# Editing a nanobody against a Kitasatospora DUF2188 protein

The target was a DUF2188 domain-containing protein from Kitasatospora: MSDSEHAEHATGYYYVDTLRTLQDNTPIWGVRRPDGSWRMEMGTAEMHVRRDHAERSAGQLNQINNLTPPQV

The starting binder was a 124-residue nanobody: QVQLVESGGGLVQAGGSLKVSCAASGRTSGIQLTAWFRQAPGKEREFVSGILSTGSIDYADSVKGRFTISRDNTKNTVSLQMDSLKPEDTAVYYCAALVYVRDPSGYEETEDYWGQGTQVTVSS

In silico complex, binder last:
Amino acid sequence: MSDSEHAEHATGYYYVDTLRTLQDNTPIWGVRRPDGSWRMEMGTAEMHVRRDHAERSAGQLNQINNLTPPQV
Amino acid sequence: QVQLVESGGGLVQAGGSLKVSCAASGRTSGIQLTAWFRQAPGKEREFVSGILSTGSIDYADSVKGRFTISRDNTKNTVSLQMDSLKPEDTAVYYCAALVYVRDPSGYEETEDYWGQGTQVTVSS
């Protein structure tokens, strides 16, 4: 994996994106960093089965870092 | 290269309890998430509970407070303790594991594995 391969996902803020889709089409949600790379915890990508938990994580990270994602 | 086998399903009266277990074998060291899903007849499969390799735990709102997920790493087993069971909990319960596969492209190369399911029936 190269960090430059995430540049097309760079937005300047944290946001939720689909990390992986399971065989039954269940999405697993991750959190993208401002540079477009996936947020990692303890050597593994942050992942959530519940989208609302992923959204809470991204929101808290933006708040802590004084980032304002665009509305709607 | 992970095999999952569910066990512990059965018939129980409403208000009762049941424990289902998911035993993993094979290359289990790469498991990042083990999750329980359920599917009732005529309904779409729905998420029930999951546990991450980090130890973080999640529940669907409909089971929170009644179901408890736990993991025994020495037995490679994830269990779901189901208390205060209701007829609407009747379903086939499936466990699934999301596993990192070693690949030059990184962690985006994962595979999901599923067990055969175990039937849970809650009578009124």
């Amino acid at each position: 994996m190269s960090d430059s391969e995430h540049a097309e996902h760079a937005t300047g803020y944290y946001y939720v994106d689909t990390l992986r889709t399971l065989q039954d089409n269940t999405p697993i949600w991750g959190v993208r960093r401002p540079d477009g790379s996936w947020r990692m915890e303890m050597g593994t990508a942050e992942m959530h089965v519940r989208r609302d938990h992923a959204e809470r994580s991204a929101g808290q990270l933006n708040q802590i870092n004084n980032l304002t994602p665009p509305q709607v | 290269q992970v095999q999952l086998v569910e066990s512990g399903g059965g018939l129980v009266q409403a208000g009762g309890s049941l424990k289902v277990s998911c035993a993993a074998s094979g290359r289990t060291s790469g498991i990042q998430l083990t999750a329980w899903f359920r599917q009732a007849p005529g309904k779409e499969r729905e998420f029930v509970s999951g546990i991450l390799s980090t130890g973080s735990i999640d529940y669907a709102d409909s089971v929170k407070g009644r179901f408890t997920i736990s993991r025994d790493n020495t037995k490679n087993t994830v269990s779901l303790q189901m208390d205060s069971l209701k007829p609407e909990d009747t379903a086939v319960y499936y466990c699934a594991a999301l596993v990192y596969v070693r690949d030059p492209s990184g962690y985006e190369e994962t595979e999901d594995y599923w067990g055969q399911g175990t039937q849970v029936t809650v009578s009124s």

The site spanned two stretches of the target. Arg20 through Ile28, strand and loop, faced mainly the binder's CDR3 and nearby framework. A loop from Glu41 to Arg50, followed by helical His53, faced mainly CDR1, CDR2 and framework. Numbering is sequential along each chain.

All structures here, and every gain, loss or lack of change, are computational estimates rather than measurements. Each mutant was made from, and compared with, the best design so far, the incumbent.

## 1. Positions 105 and 106

Changing serine 105 and glycine 106, both in CDR3, to aspartate was predicted to be neutral. Gly106 had only grazed the target's Met1, and neither aspartate found a steady partner. The binder's Tyr107 picked up target Leu19 and Trp38 without evident benefit, and the incumbent stayed.

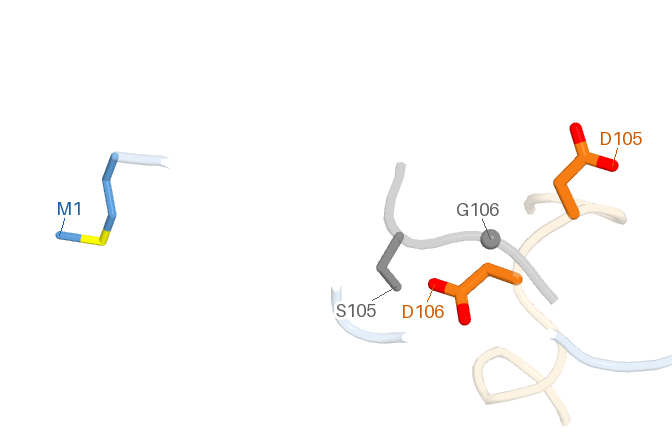
Serine 105 and glycine 106 to aspartate near target Met1, with old side chains gray, new ones orange and target residues blue. Only one of the repeated predictions is pictured each time, with dashes for its possible hydrogen bonds; a bond that most other predictions lack is treated as absent in the text.

## 2. Positions 58 and 112

Aspartate 58 to isoleucine with aspartate 112 to tyrosine was predicted to be severely damaging, leaving no reliable pose. In CDR2, Asp58 had packed against target Arg50 and hydrogen-bonded to His53. In CDR3, Asp112 had formed a salt bridge with target Arg20, lain against Leu22 and hydrogen-bonded to Gln23. Losing either carboxylate could have been responsible.

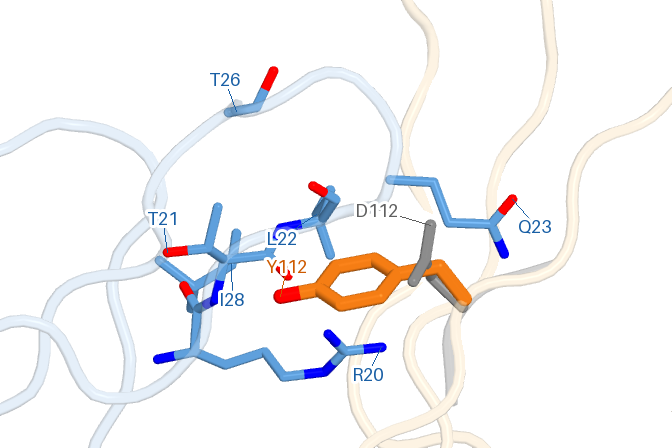
Aspartate 112 to tyrosine, overlaid on the incumbent's pose near target Arg20, Leu22 and Gln23.

## 3. Positions 58, 59 and 112

With aspartate 58 to alanine, tyrosine 59 to tryptophan and aspartate 112 to valine, computed binding went down sharply. No convincing complex emerged. The same two acids were gone, and Tyr59, whose backbone had bonded to target Arg50, had become bulkier.

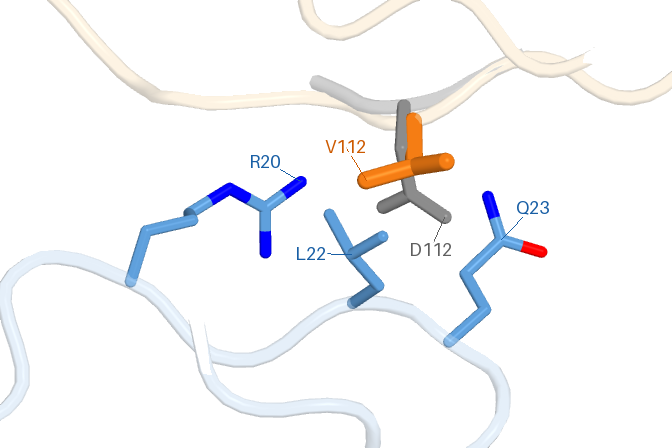
Aspartate 112 to valine, overlaid on the incumbent's pose beside target Arg20, Leu22 and Gln23.

## 4. Positions 54, 100 and 112

Threonine 54 to serine, tyrosine 100 to serine and aspartate 112 to glutamate were together expected to reduce affinity. Ser54 lost threonine's packing on target Met42, while position 100 had no steady contact either way. Glu112 kept the salt bridge to target Arg20, which may explain why a pose survived, but its backbone no longer bonded to Gln23.

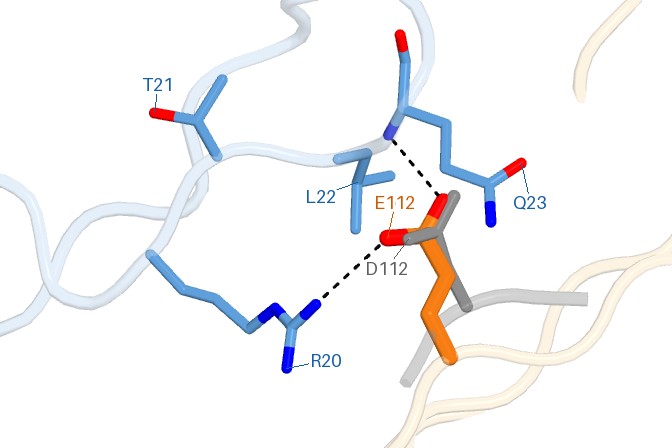
Aspartate 112 to glutamate, with target Arg20 through Gln23.

## 5. Positions 54, 107 and 112

Combining threonine 54 to serine, tyrosine 107 to lysine and aspartate 112 to serine was predicted to be highly deleterious. The mutant could not be placed with confidence. Tyr107 had rested on target Met1, but the likelier loss was the charge pairing with Arg20, which serine cannot supply.

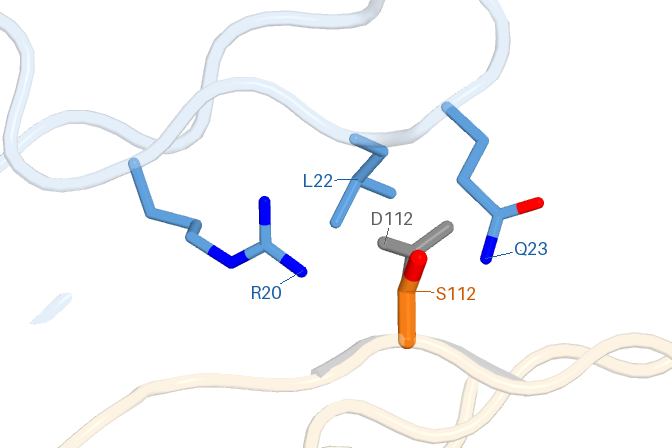
Aspartate 112 to serine, superposed on the incumbent's pose with target Arg20, Leu22 and Gln23.

## 6. Positions 53 and 112

Serine 53 to glycine plus aspartate 112 to phenylalanine was predicted to diminish binding greatly, again without a dependable pose. CDR2's Ser53 had merely brushed target Thr44, so suspicion fell on exchanging Arg20's acidic partner for a nonpolar ring.

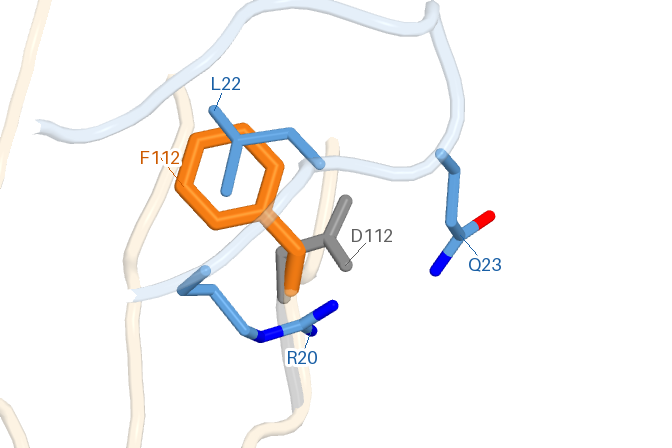
Aspartate 112 to phenylalanine, superposed on the incumbent's pose near target Arg20, Leu22 and Gln23.

## 7. Positions 53, 100 and 112

Computed binding fell steeply with serine 53 to leucine, tyrosine 100 to isoleucine and aspartate 112 to leucine. No trustworthy pose remained. Of the replaced residues, only Asp112 had made substantial contacts, and leucine approximates its shape without its charge or side-chain hydrogen bonding.

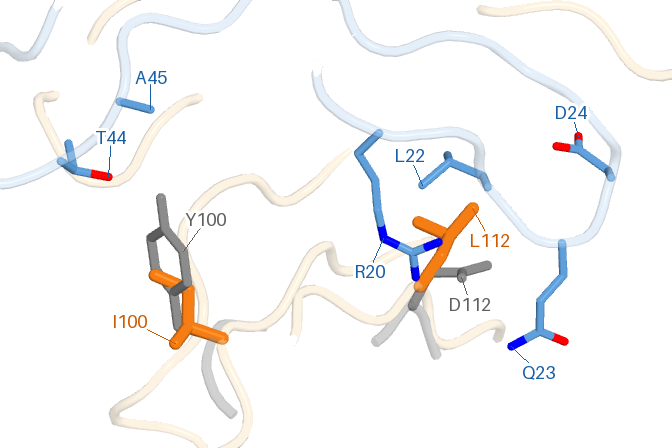
Aspartate 112 to leucine and tyrosine 100 to isoleucine, overlaid on the incumbent's pose with target Arg20, Gln23, Thr44 and Ala45.

## 8. Positions 54 and 98

Threonine 54 to isoleucine with leucine 98 to phenylalanine was expected to reduce affinity drastically, and the placement became uncertain. Thr54 had touched target Met42, while CDR3's Leu98 had packed against Arg20 and Met47. A rigid ring may have crowded that spot, though the edits were not separated.

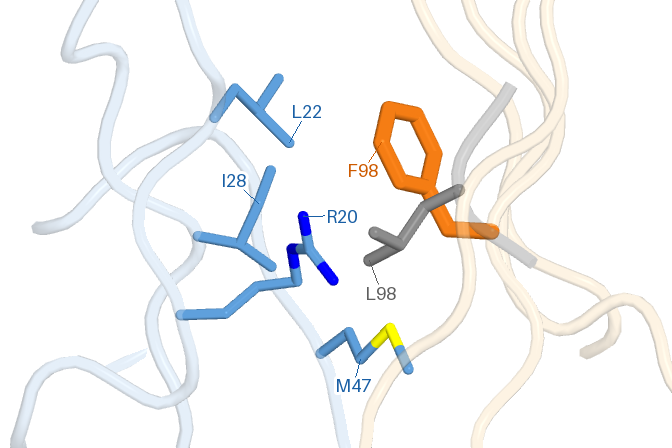
Leucine 98 to phenylalanine among target Arg20, Leu22, Ile28 and Met47.

## 9. Position 107

Tyrosine 107 to threonine was predicted to be tolerated, with essentially no change. The contact with target Met1 disappeared, suggesting that it had contributed little. The starting design remained the incumbent.

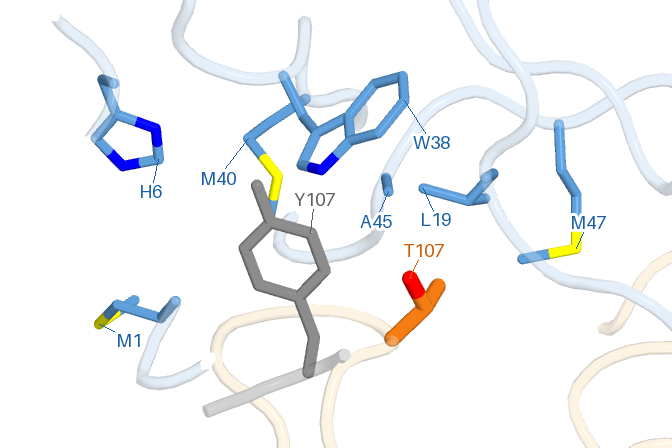
Tyrosine 107 to threonine, with target residues including Met1, Leu19 and Trp38.

## 10. Positions 52 and 54

Leucine 52 to isoleucine and threonine 54 to tyrosine, both in CDR2, were jointly predicted to boost binding. Ile52 packed on target Met47 as leucine had. Where threonine had reached only Met42, Tyr54 lay against Glu41, Met42 and Thr44 and hydrogen-bonded to the Met47 backbone. A broad ring with a polar tip plausibly suited this loop, although it was not tested alone. Both edits were carried forward.

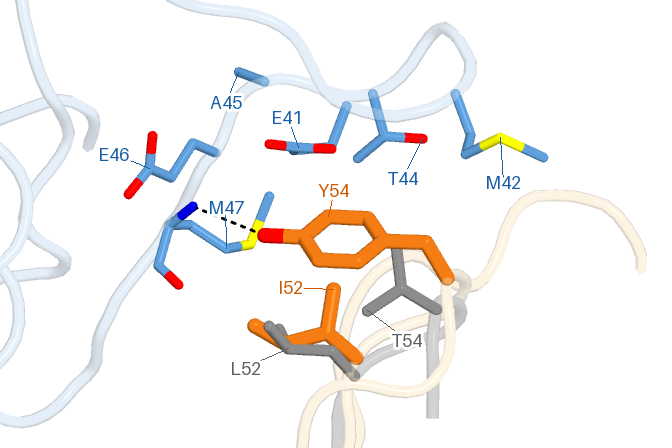
Threonine 54 to tyrosine and leucine 52 to isoleucine along target Glu41, Met42, Thr44 and Met47.

## 11. Position 58

Aspartate 58 to glutamate was predicted to be advantageous. In the incumbent, Asp58 contacted only target His53. Glu58 kept that hydrogen bond, packed against His48 and Arg50 as well, and bonded to the backbone of Val49 and Arg50. The extra methylene apparently brought the carboxylate within reach of the loop's amides. This mutant became the incumbent.

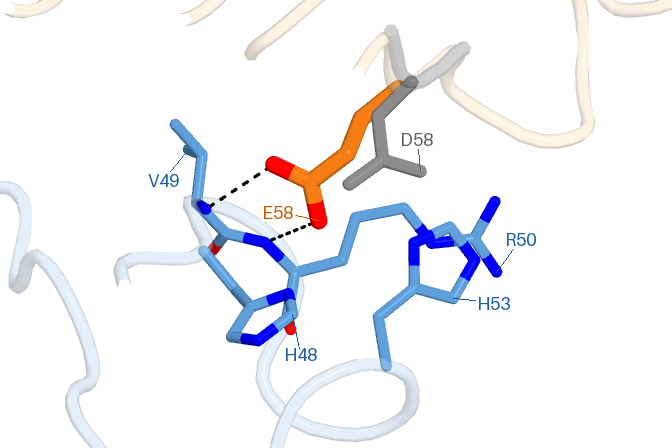
Aspartate 58 to glutamate beside target His48, Val49, Arg50 and His53.

## 12. Position 58

Glutamate 58 to arginine was predicted to be strongly deleterious, and no credible pose was found. Arginine cannot accept the hydrogen bonds that glutamate had, and its positive charge would probably be repelled by target Arg50.

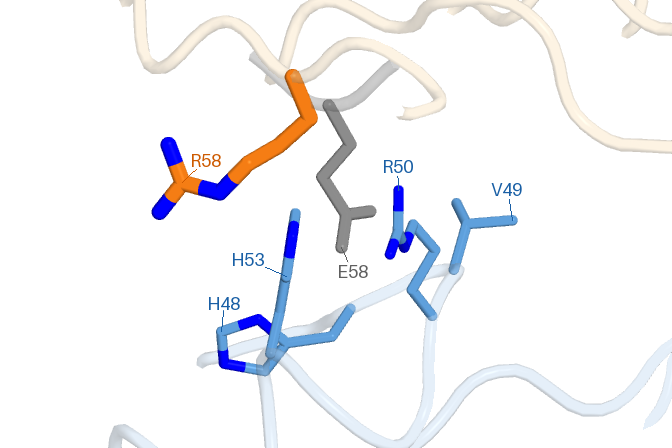
Glutamate 58 to arginine, with target His48, Val49, Arg50 and His53.

## 13. Position 112

When aspartate 112 to glutamate was tried alone, computed binding went down. The salt bridge to target Arg20 persisted, but the residue's backbone bond to Gln23 was lost, as was the packing of binder Trp114 on target Leu22. Here the extra length seemed to disturb a close fit.

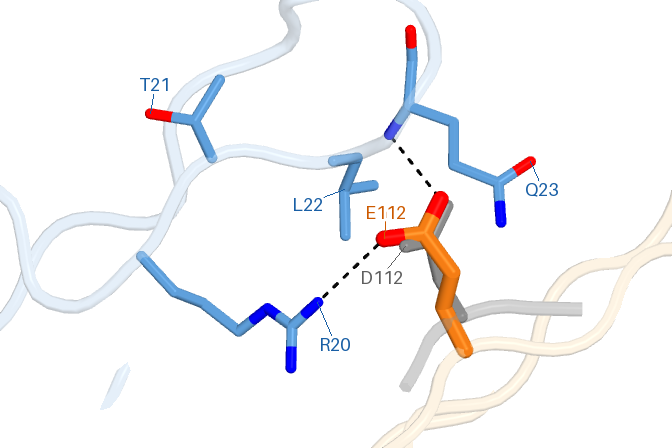
Aspartate 112 to glutamate, facing target Arg20 through Gln23.

## 14. Position 112

Aspartate 112 to glutamine was predicted to be very damaging. Gln112 bonded to the backbone of target Thr21 and Gln23, but lost both its own backbone bond to Gln23 and the Arg20 salt bridge. Since the similarly sized glutamate had cost less, the negative charge itself appeared important.

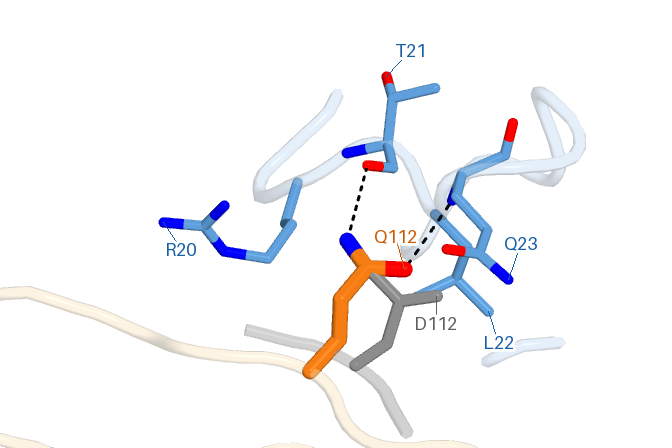
Aspartate 112 to glutamine next to target Arg20 through Gln23.

## 15. Positions 52, 100 and 107

Isoleucine 52 to threonine, tyrosine 100 to leucine and tyrosine 107 to lysine were collectively expected to enhance affinity. The contacts did not explain why. Thr52 only skimmed target Met47, where isoleucine had packed, and positions 100 and 107 had no steady partner before or after. All three edits entered the incumbent.

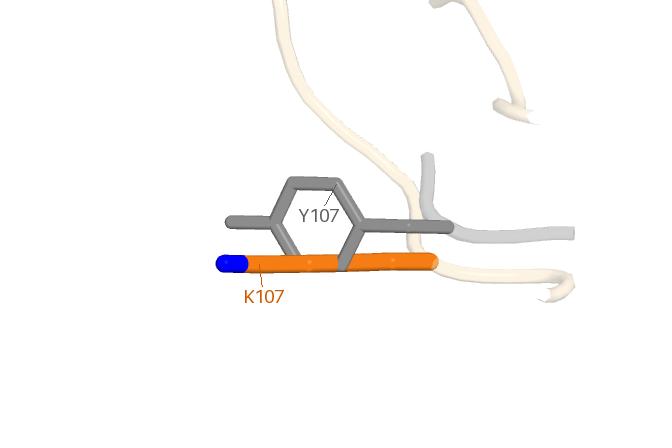
Tyrosine 107 to lysine, with no target residue near enough to draw.

## 16. Position 98

Leucine 98 to tryptophan was predicted to diminish binding. The indole added target Leu19, Leu22 and Ile28 to leucine's contacts. However, target Arg20 lost its salt bridge with binder Asp112 and its bond to the backbone of binder Thr110, and Trp114 came off Leu22. The added bulk apparently displaced more valuable interactions, and the incumbent stayed.

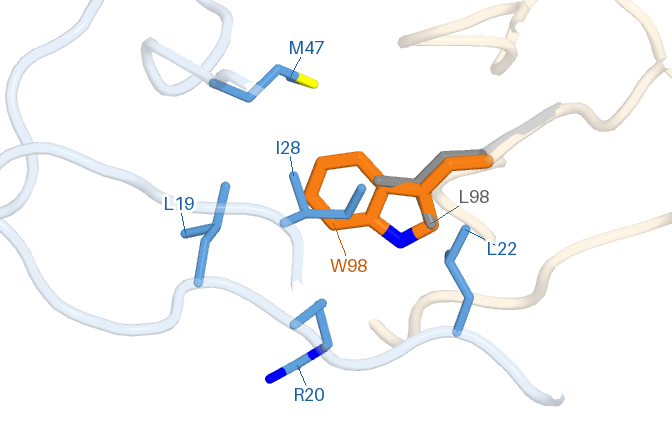
Leucine 98 to tryptophan amid target Leu19, Arg20, Leu22, Ile28 and Met47.

## What the predictions favor

The best design was mutant 15, carrying Thr52, Tyr54, Glu58, Leu100 and Lys107. Its modelled interface was confident, and its predicted binding far exceeded that of the start.

Its sequence was: QVQLVESGGGLVQAGGSLKVSCAASGRTSGIQLTAWFRQAPGKEREFVSGITSYGSIEYADSVKGRFTISRDNTKNTVSLQMDSLKPEDTAVYYCAALVLVRDPSGKEETEDYWGQGTQVTVSS

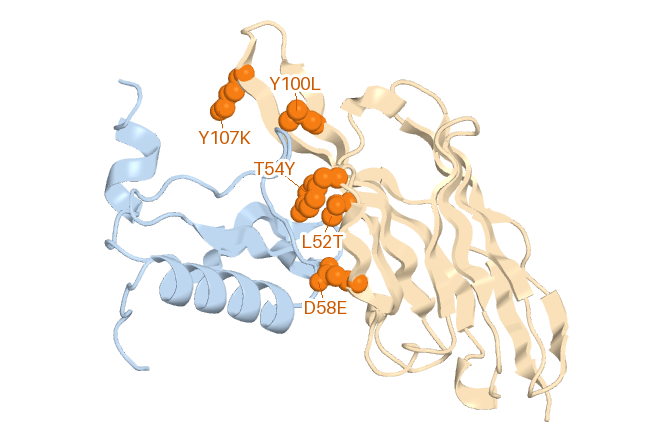
The final complex, with the target pale blue, the binder pale orange and side chains differing from the start as orange spheres.

The predictions favored an acid near each of two target arginines, with its length matched to the spot. Binder position 112 needed aspartate to pair with Arg20 while bonding to Gln23, whereas position 58 preferred glutamate to reach the Val49 and Arg50 backbone. Tyrosine at 54, spread over the target's Glu41 to Met47 loop, and a modestly sized leucine at 98 completed the favored set.

Several unedited binder residues also carried the modelled interface: Gln32 and Leu33 on target Met47, Phe37 and Trp114 on Leu22, Phe47 on Val49, Thr110 on Arg20, and the salt bridges from Arg45 to target Asp24 and Asp61 to target Arg50. Positions 100 and 105 through 107 appeared more permissive.

The predictions argued against uncharged residues at 112, a positive charge at 58 and aromatic bulk at 98, where extra packing did not make up for disrupting the bonds to target Arg20.